Mutating a minibinder against a bacterial DUF1795 protein

A tryptophan ends the chain of the target, a bacterial DUF1795 domain-containing protein, and offers its broad ring to a binder. The site also takes in hydrophobic helical surfaces and a stretch of strand. All structures and binding effects described here are computed, and none has been measured.

The target sequence is: MKLKLDFVSNSSSTSFVYISDDELTEEVFLRAAGVDRDGPVGDLFSQMFYEISTSLQQYGEQLTTKIAADKFSGSHEFTPEVIEKMKVAIDQGKRVITSTLSSDGSLAESVLCMAMFEIDSDHFYINAYNNYW

The starting binder, 70 residues long, is: LKRYNAKVSKKERERMKELAKAFVEQITKKFSLEELIELTVEFNENSKNVSDEVKLFFVILYDEAKKAAQ

Structure prediction before any mutation:
């Protein structure tokens, strides 16, 4: 039986943003998180990478203007701080891609959809914010 | 440590606890609880790029792994 961990109706999706000049790879994701692929949480983080990468490929929408980023203002999907980070990145010519994740899938998806999952590294930035908590 | 508490509701803490319990049950098929406990300590001491909420999850994971090892 799959454990249901989303306490807000059937709203099981969480918006996230990915900011980088490069495509995300498993090696870069694990290194940024400080996770050894062969260690106790390696499979968990590898599956989290798979969910992020698959979502970006299937549902990713690139934001090319600051106006597009500002459309998230006042929404519950991203904090003002993250929206500002998106706008700065757009001004710098970086790729800013938004997508969604589900919280009713695997354990990996549930961890990604906790209150705020964020990695801020030299190679990429990811933020998934669940404001229902 | 105080920052972790300020950013997460009671409901989210309980959700993190349930996730941590589920993970501990799953991980014992491949790794000892002691390996997991050591990992959570190292992660919380050395992680620099992850949010405080992720660090909090690893603190809760430490707690659940310790309980399971008793």
């Amino acid at each position: 039986m799959k454990l249901k961990l989303d306490f807000v109706s059937n709203s099981s999706s969480t918006s996230f943003v990915y900011i980088s000049d490069d495509e995300l790879t498993e090696e870069v994701f694990l290194r940024a998180a400080g996770v050894d692929r062969d260690g106790p949480v390696g499979d968990l983080f590898s599956q989290m990478f798979y969910e992020i990468s698959t979502s970006l490929q299937q549902y990713g929408e690139q934001l090319t203007t600051k106006i597009a980023a500002d459309k998230f203002s006042g929404s519950h999907e991203f904090t003002p701080e993250v929206i500002e980070k998106m706008k700065v990145a757009i001004d710098q010519g970086k790729r800013v891609i938004t997508s969604t994740l589900s919280s009713d899938g695997s354990l990996a998806e549930s961890v990604l959809c906790m209150a705020m999952f964020e990695i801020d590294s030299d190679h990429f930035y990811i933020n998934a914010y669940n404001n229902y908590w | 440590l105080k920052r972790y508490n300020a950013k997460v509701s009671k409901k989210e803490r309980e959700r993190m606890k349930e996730l941590a319990k589920a993970f501990v049950e799953q991980i014992t098929k491949k790794f000892s609880l002691e390996e997991l406990i050591e990992l959570t300590v190292e992660f919380n001491e050395n992680s620099k790029n992850v949010s405080d909420e992720v660090k909090l999850f690893f603190v809760i994971l430490y707690d659940e792994a310790k309980k399971a090892a008793q």

The binder's first helix runs from target Trp133 past Leu107 to Pro40. Its second helix meets target Pro40 and Val41, the following loop hydrogen-bonds to the target strand around Glu118, and its third helix brings phenylalanines against the target's helices. Each design makes one mutation in the incumbent, the best binder so far, and is compared with it.

With glutamine in place of Glu12, in the first helix, the design is expected to be a much weaker binder. The glutamate lies against target Met114, Ala115 and Trp133 and hydrogen-bonds to the Ala115 backbone, whereas glutamine only grazes Ala115 and Asn130. Losing that anchor seems to outweigh new packing elsewhere.

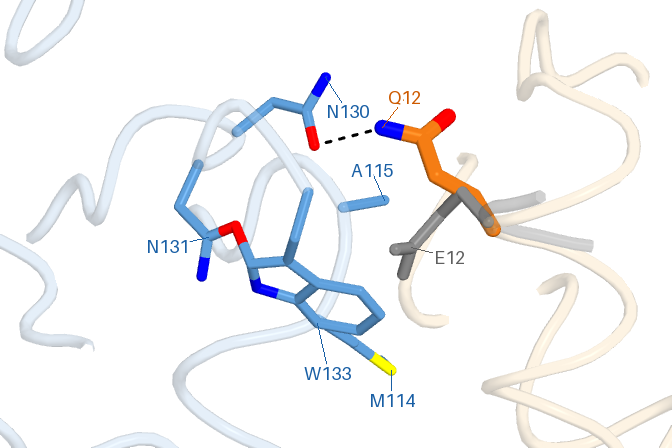
Glutamine (orange) in place of binder Glu12 (gray), with target residues including Met114, Ala115 and Trp133 in blue. These views use one predicted model apiece and draw its polar contacts as dashes; some don't hold up in repeat predictions, and the text doesn't count them.

Tyrosine in place of Phe23, also in the first helix, is expected to give a much weaker binder. Both rings touch target Val41, Leu44 and Leu107, and tyrosine adds a hydrogen bond to the target's Pro40 backbone. The contacts hardly explain the drop, though burying a hydroxyl may cost more than the bond repays.

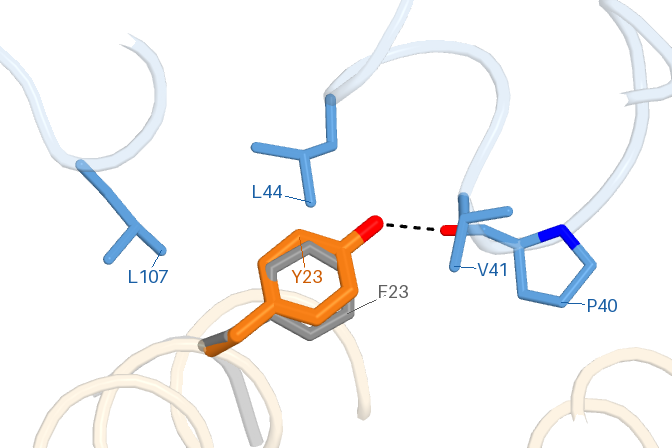
Tyrosine in place of Phe23, with target Pro40, Val41, Leu44 and Leu107.

Leucine in place of Phe58, in the third helix, makes for a much weaker predicted binder. The phenylalanine rests on target Val41 and Phe45, a patch that leucine may be too small to cover. The mutant cannot be placed reliably on the target, so its contacts are unknown.

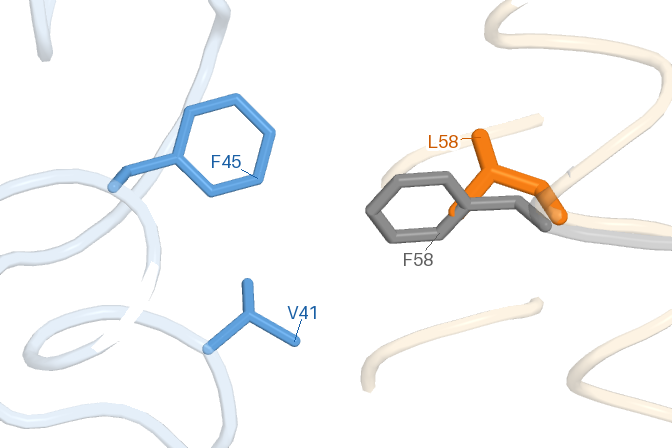
Leucine in place of Phe58, laid onto the incumbent's pose, with target Val41 and Phe45.

A design with tyrosine in place of neighboring Phe57 is expected to be a far weaker binder. The original ring meets target Val111 and Met114, nonpolar side chains that probably suit a hydroxyl poorly. No dependable model of the complex emerges to check this.

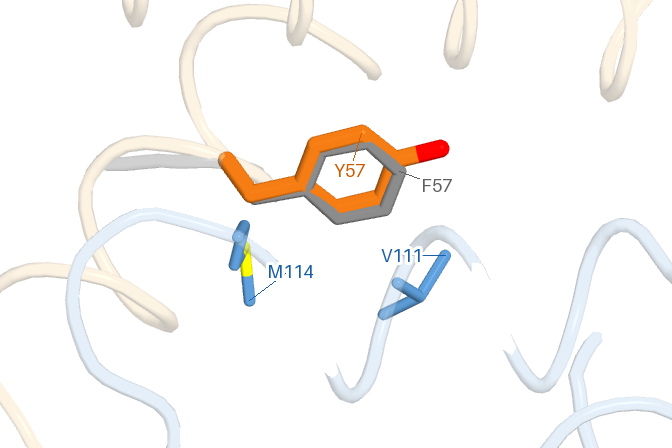
Tyrosine in place of Phe57, laid onto the incumbent's pose, with target Val111 and Met114.

Alanine in place of Leu39, in the second helix, is expected to make a stronger binder. Alanine still touches target Pro40 and Val41. Binder Phe43 now reaches target Val35 and Phe45, and binder Ala22 meets target Leu107, although binder Phe23 leaves target Val41. The smaller side chain may let the helix settle closer. This design becomes the incumbent.

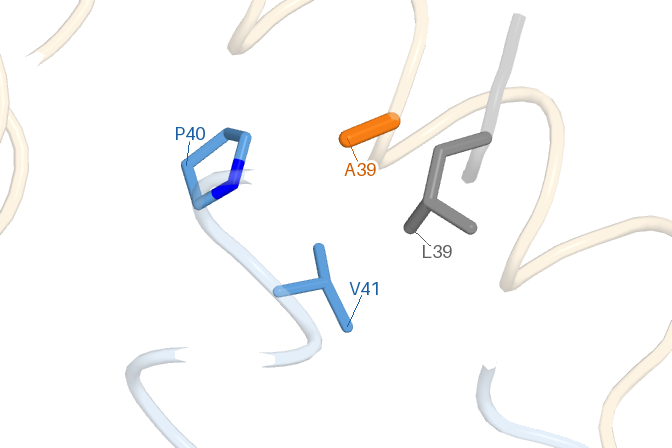
Alanine in place of Leu39, with target Pro40 and Val41.

With arginine in place of Ser51, in the loop before the third helix, a much weaker binder is expected. Serine's side chain hydrogen-bonds to the backbone of target Met116 and Glu118. Arginine gives this up, while keeping the main-chain bond to Glu118, forming a salt bridge with it and touching target Tyr129. Charge pairing appears to be a poor substitute for the hydroxyl.

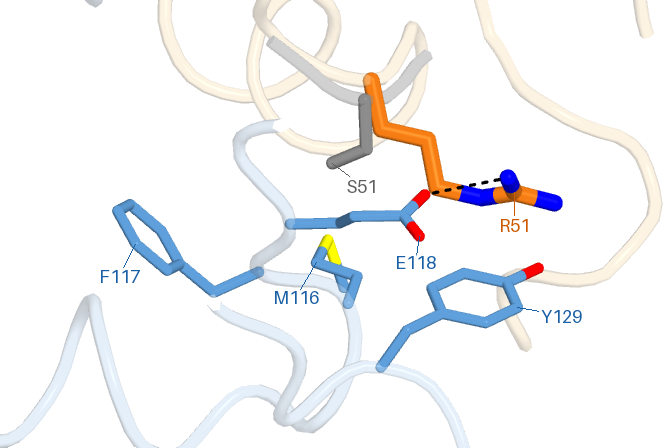
Arginine in place of Ser51, with target Met116, Glu118 and Tyr129.

Isoleucine in place of Leu36, in the second helix, yields a weaker predicted binder. Leucine sits against target Pro40, which isoleucine scarcely reaches. The two are the same size, so branching nearer the backbone probably spoils the fit.

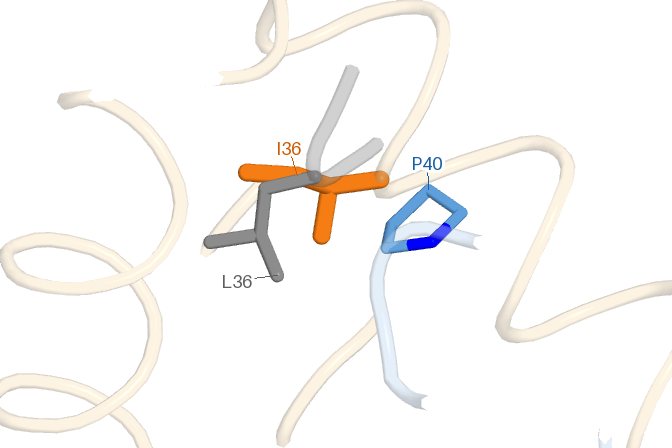
Isoleucine in place of Leu36, with target Pro40.

Glutamine in place of Glu12, now alongside Ala39, is expected to give a stronger binder. In this incumbent the glutamate touches target Ala115 and Trp133 but lacks its earlier hydrogen bond. Glutamine stays on Trp133 and bonds to the backbone of target Asn130, while binder Met16, Leu19 and Glu53 gain contact with target Met114, Val111 and Ala115, respectively. The same mutation thus fares differently in a new background, perhaps because the helix sits differently. The incumbent now carries Gln12 and Ala39.

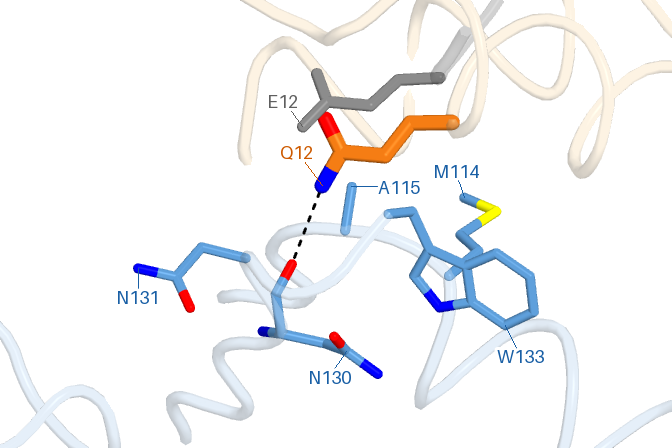
Glutamine in place of Glu12, with target Ala115, Asn130 and Trp133.

The design with valine in place of Phe31, in the loop after the first helix, is expected to be a much weaker binder. The ring covers target Gly39 and Pro40, but valine reaches only the proline, and binder Lys30 loses its salt bridge to target Asp43. A broad ring probably suits the shallow surface that glycine leaves open.

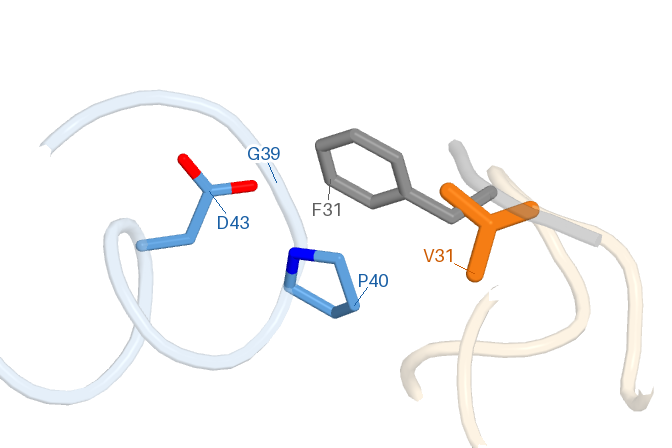
Valine in place of Phe31, with target Gly39, Pro40 and Asp43.

Lysine in place of Glu18, in the first helix, leaves predicted binding about the same. Neither residue keeps up any contact with the target, which likely explains why reversing the charge matters so little. The incumbent retains Glu18.

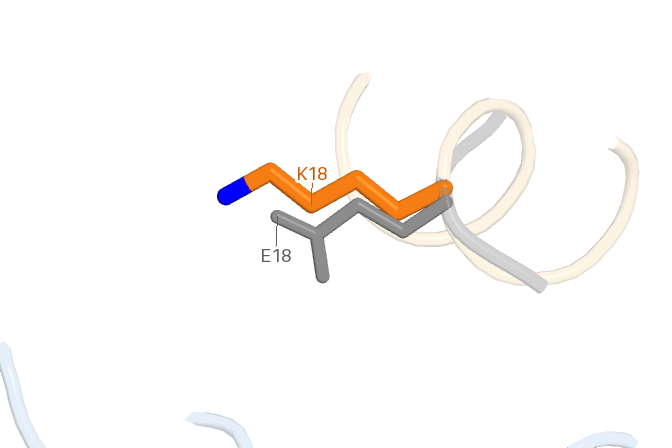
Lysine in place of Glu18, with no target residue near enough to draw.

Putting glutamine in place of Phe43, in the second helix, is expected to produce a weaker binder. Packing against target Val35, Val41 and Phe45 gives way to a hydrogen bond with the target's Ala33 backbone, and binder Lys48 loses its own bond to that alanine. A polar contact apparently cannot make up for the hydrophobic cover.

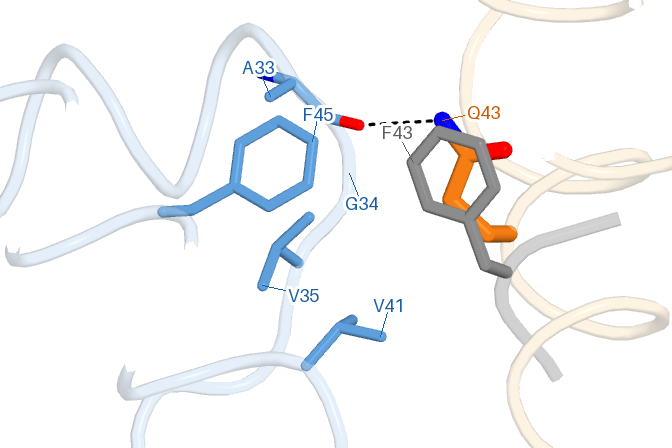
Glutamine in place of Phe43, with target Ala33, Val35, Val41 and Phe45.

With valine in place of Phe57, in the third helix, the design is expected to be a far weaker binder. Valine still meets target Val111 and Met114, but binder Gln12, Arg15 and Leu19 lose their contacts with target Asn130, Trp133 and Ser110, respectively. The ring may help position the first helix. Taken with the tyrosine result, this suggests a need for both bulk and a nonpolar tip.

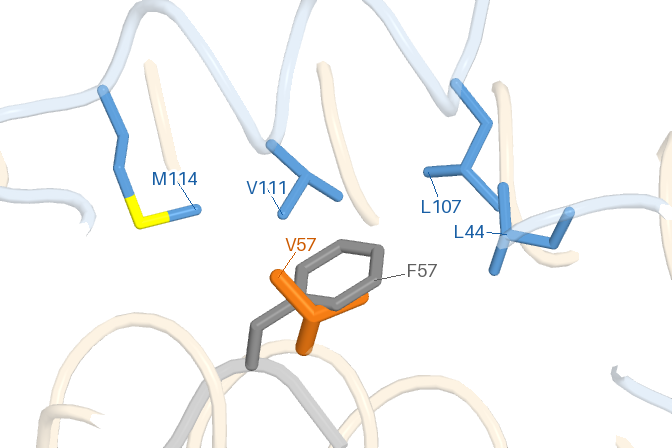
Valine in place of Phe57, with target Leu44, Leu107, Val111 and Met114.

Valine in place of Lys48, in the loop after the second helix, gives a weaker predicted binder. The lysine's main chain hydrogen-bonds to that of target Ala33, whereas valine holds no lasting contact. Its branched side chain may favor a different loop shape.

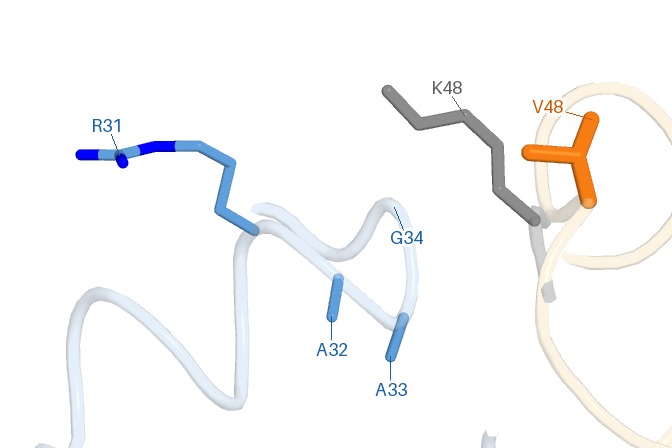
Valine in place of Lys48, with target Ala32, Ala33 and Gly34.

A design with phenylalanine in place of Arg15, in the first helix, is expected to be about as strong a binder as the incumbent. Both residues lie against target Trp133. The ring trades arginine's hydrogen bond to the target's Ser103 backbone for contact with target Phe7, Val8 and Met114. The exchange seems even, and Arg15 stays.

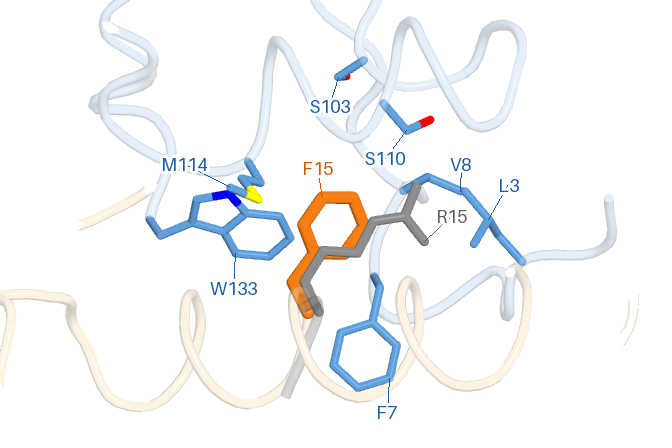
Phenylalanine in place of Arg15, with target Phe7, Val8, Ser103, Met114 and Trp133.

Lysine in place of the loop's Ser51 is expected to make a weaker binder. Like arginine, it forms a salt bridge with target Glu118 and keeps the main-chain bond, but forfeits serine's side-chain bonds. The binder's second helix also loses some packing on target Pro40 and Val41, hinting at a wider shift.

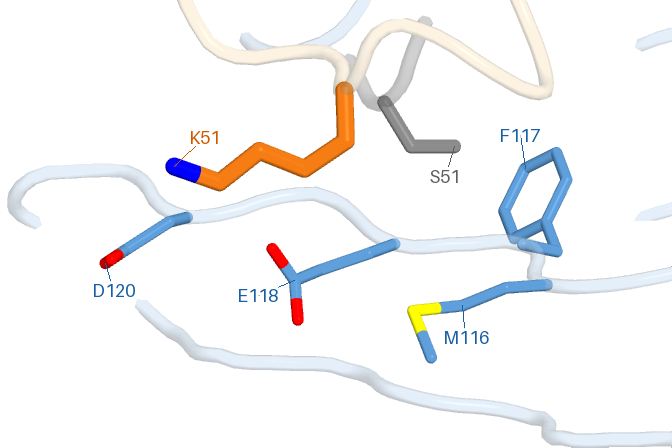
Lysine in place of Ser51, with target Met116, Glu118 and Asp120.

With lysine in place of Leu19, in the first helix, the expectation is a weaker binder. Leucine nestles against target Ser110, Val111 and Met114. Lysine keeps Ser110 and reaches target Leu107 but leaves Val111 and Met114, probably because its charge is ill suited to that oily surface.

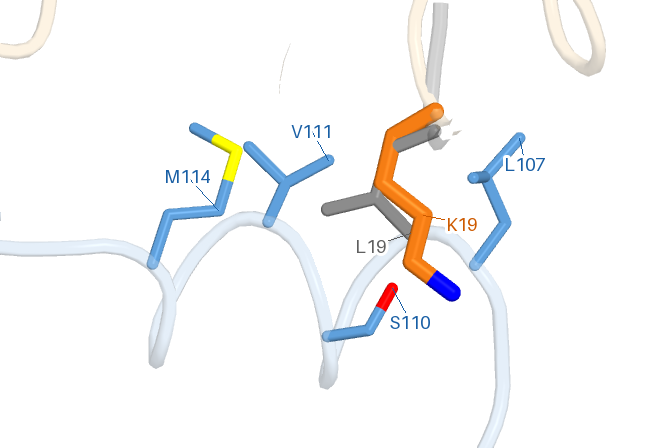
Lysine in place of Leu19, with target Leu107, Ser110, Val111 and Met114.

Histidine in place of Ser51 is expected to yield a weaker binder. It leans on target Met116 and Glu118 and preserves the main-chain bond, yet serine's side-chain bonds vanish, along with some second-helix packing. Every replacement tried here loses those bonds, which points to the small hydroxyl as the feature that matters.

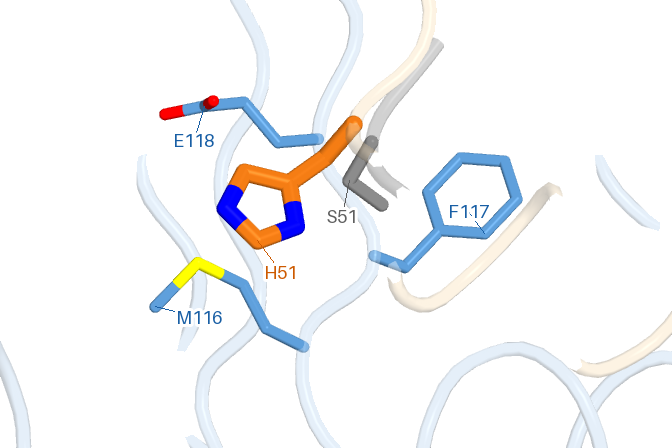
Histidine in place of Ser51, with target Met116, Phe117 and Glu118.

The best design overall has glutamine in place of Glu12 and alanine in place of Leu39. It is expected to be a much stronger binder than the starting design, and its interface is modelled with confidence.

Its sequence is: LKRYNAKVSKKQRERMKELAKAFVEQITKKFSLEELIEATVEFNENSKNVSDEVKLFFVILYDEAKKAAQ

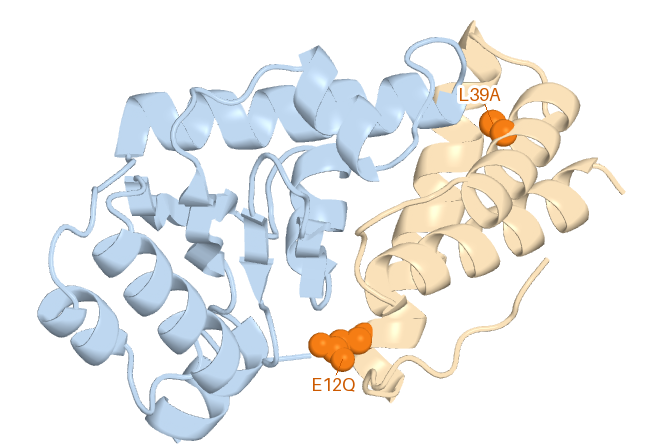
The whole final complex, with the target pale blue, the binder pale orange, and the mutated side chains Gln12 and Ala39 as orange spheres.

Against this target, the predictions favor a nonpolar core on the binder: phenylalanine at positions 23, 43, 57 and 58 and leucine at 19, covering the target surface around Val41, Phe45, Leu107, Val111 and Met114. Around target Pro40 they favor a broad ring at binder position 31, leucine at 36 and a small alanine at 39.

The favored polar contacts mostly address the target's backbone. Binder Ser51 bonds to the strand, the main chain of binder Lys48 bonds to target Ala33, and binder Gln12, helpful only once Ala39 is present, bonds to target Asn130 while resting on Trp133. Binder position 15 accepts arginine or phenylalanine against that tryptophan, and position 18 tolerates either charge. The predictions argue against shrinking the core rings, adding hydroxyls or other polar groups to the core, branching near the backbone at 36 or 48, and trading Ser51 for a larger residue, even one that gains a salt bridge.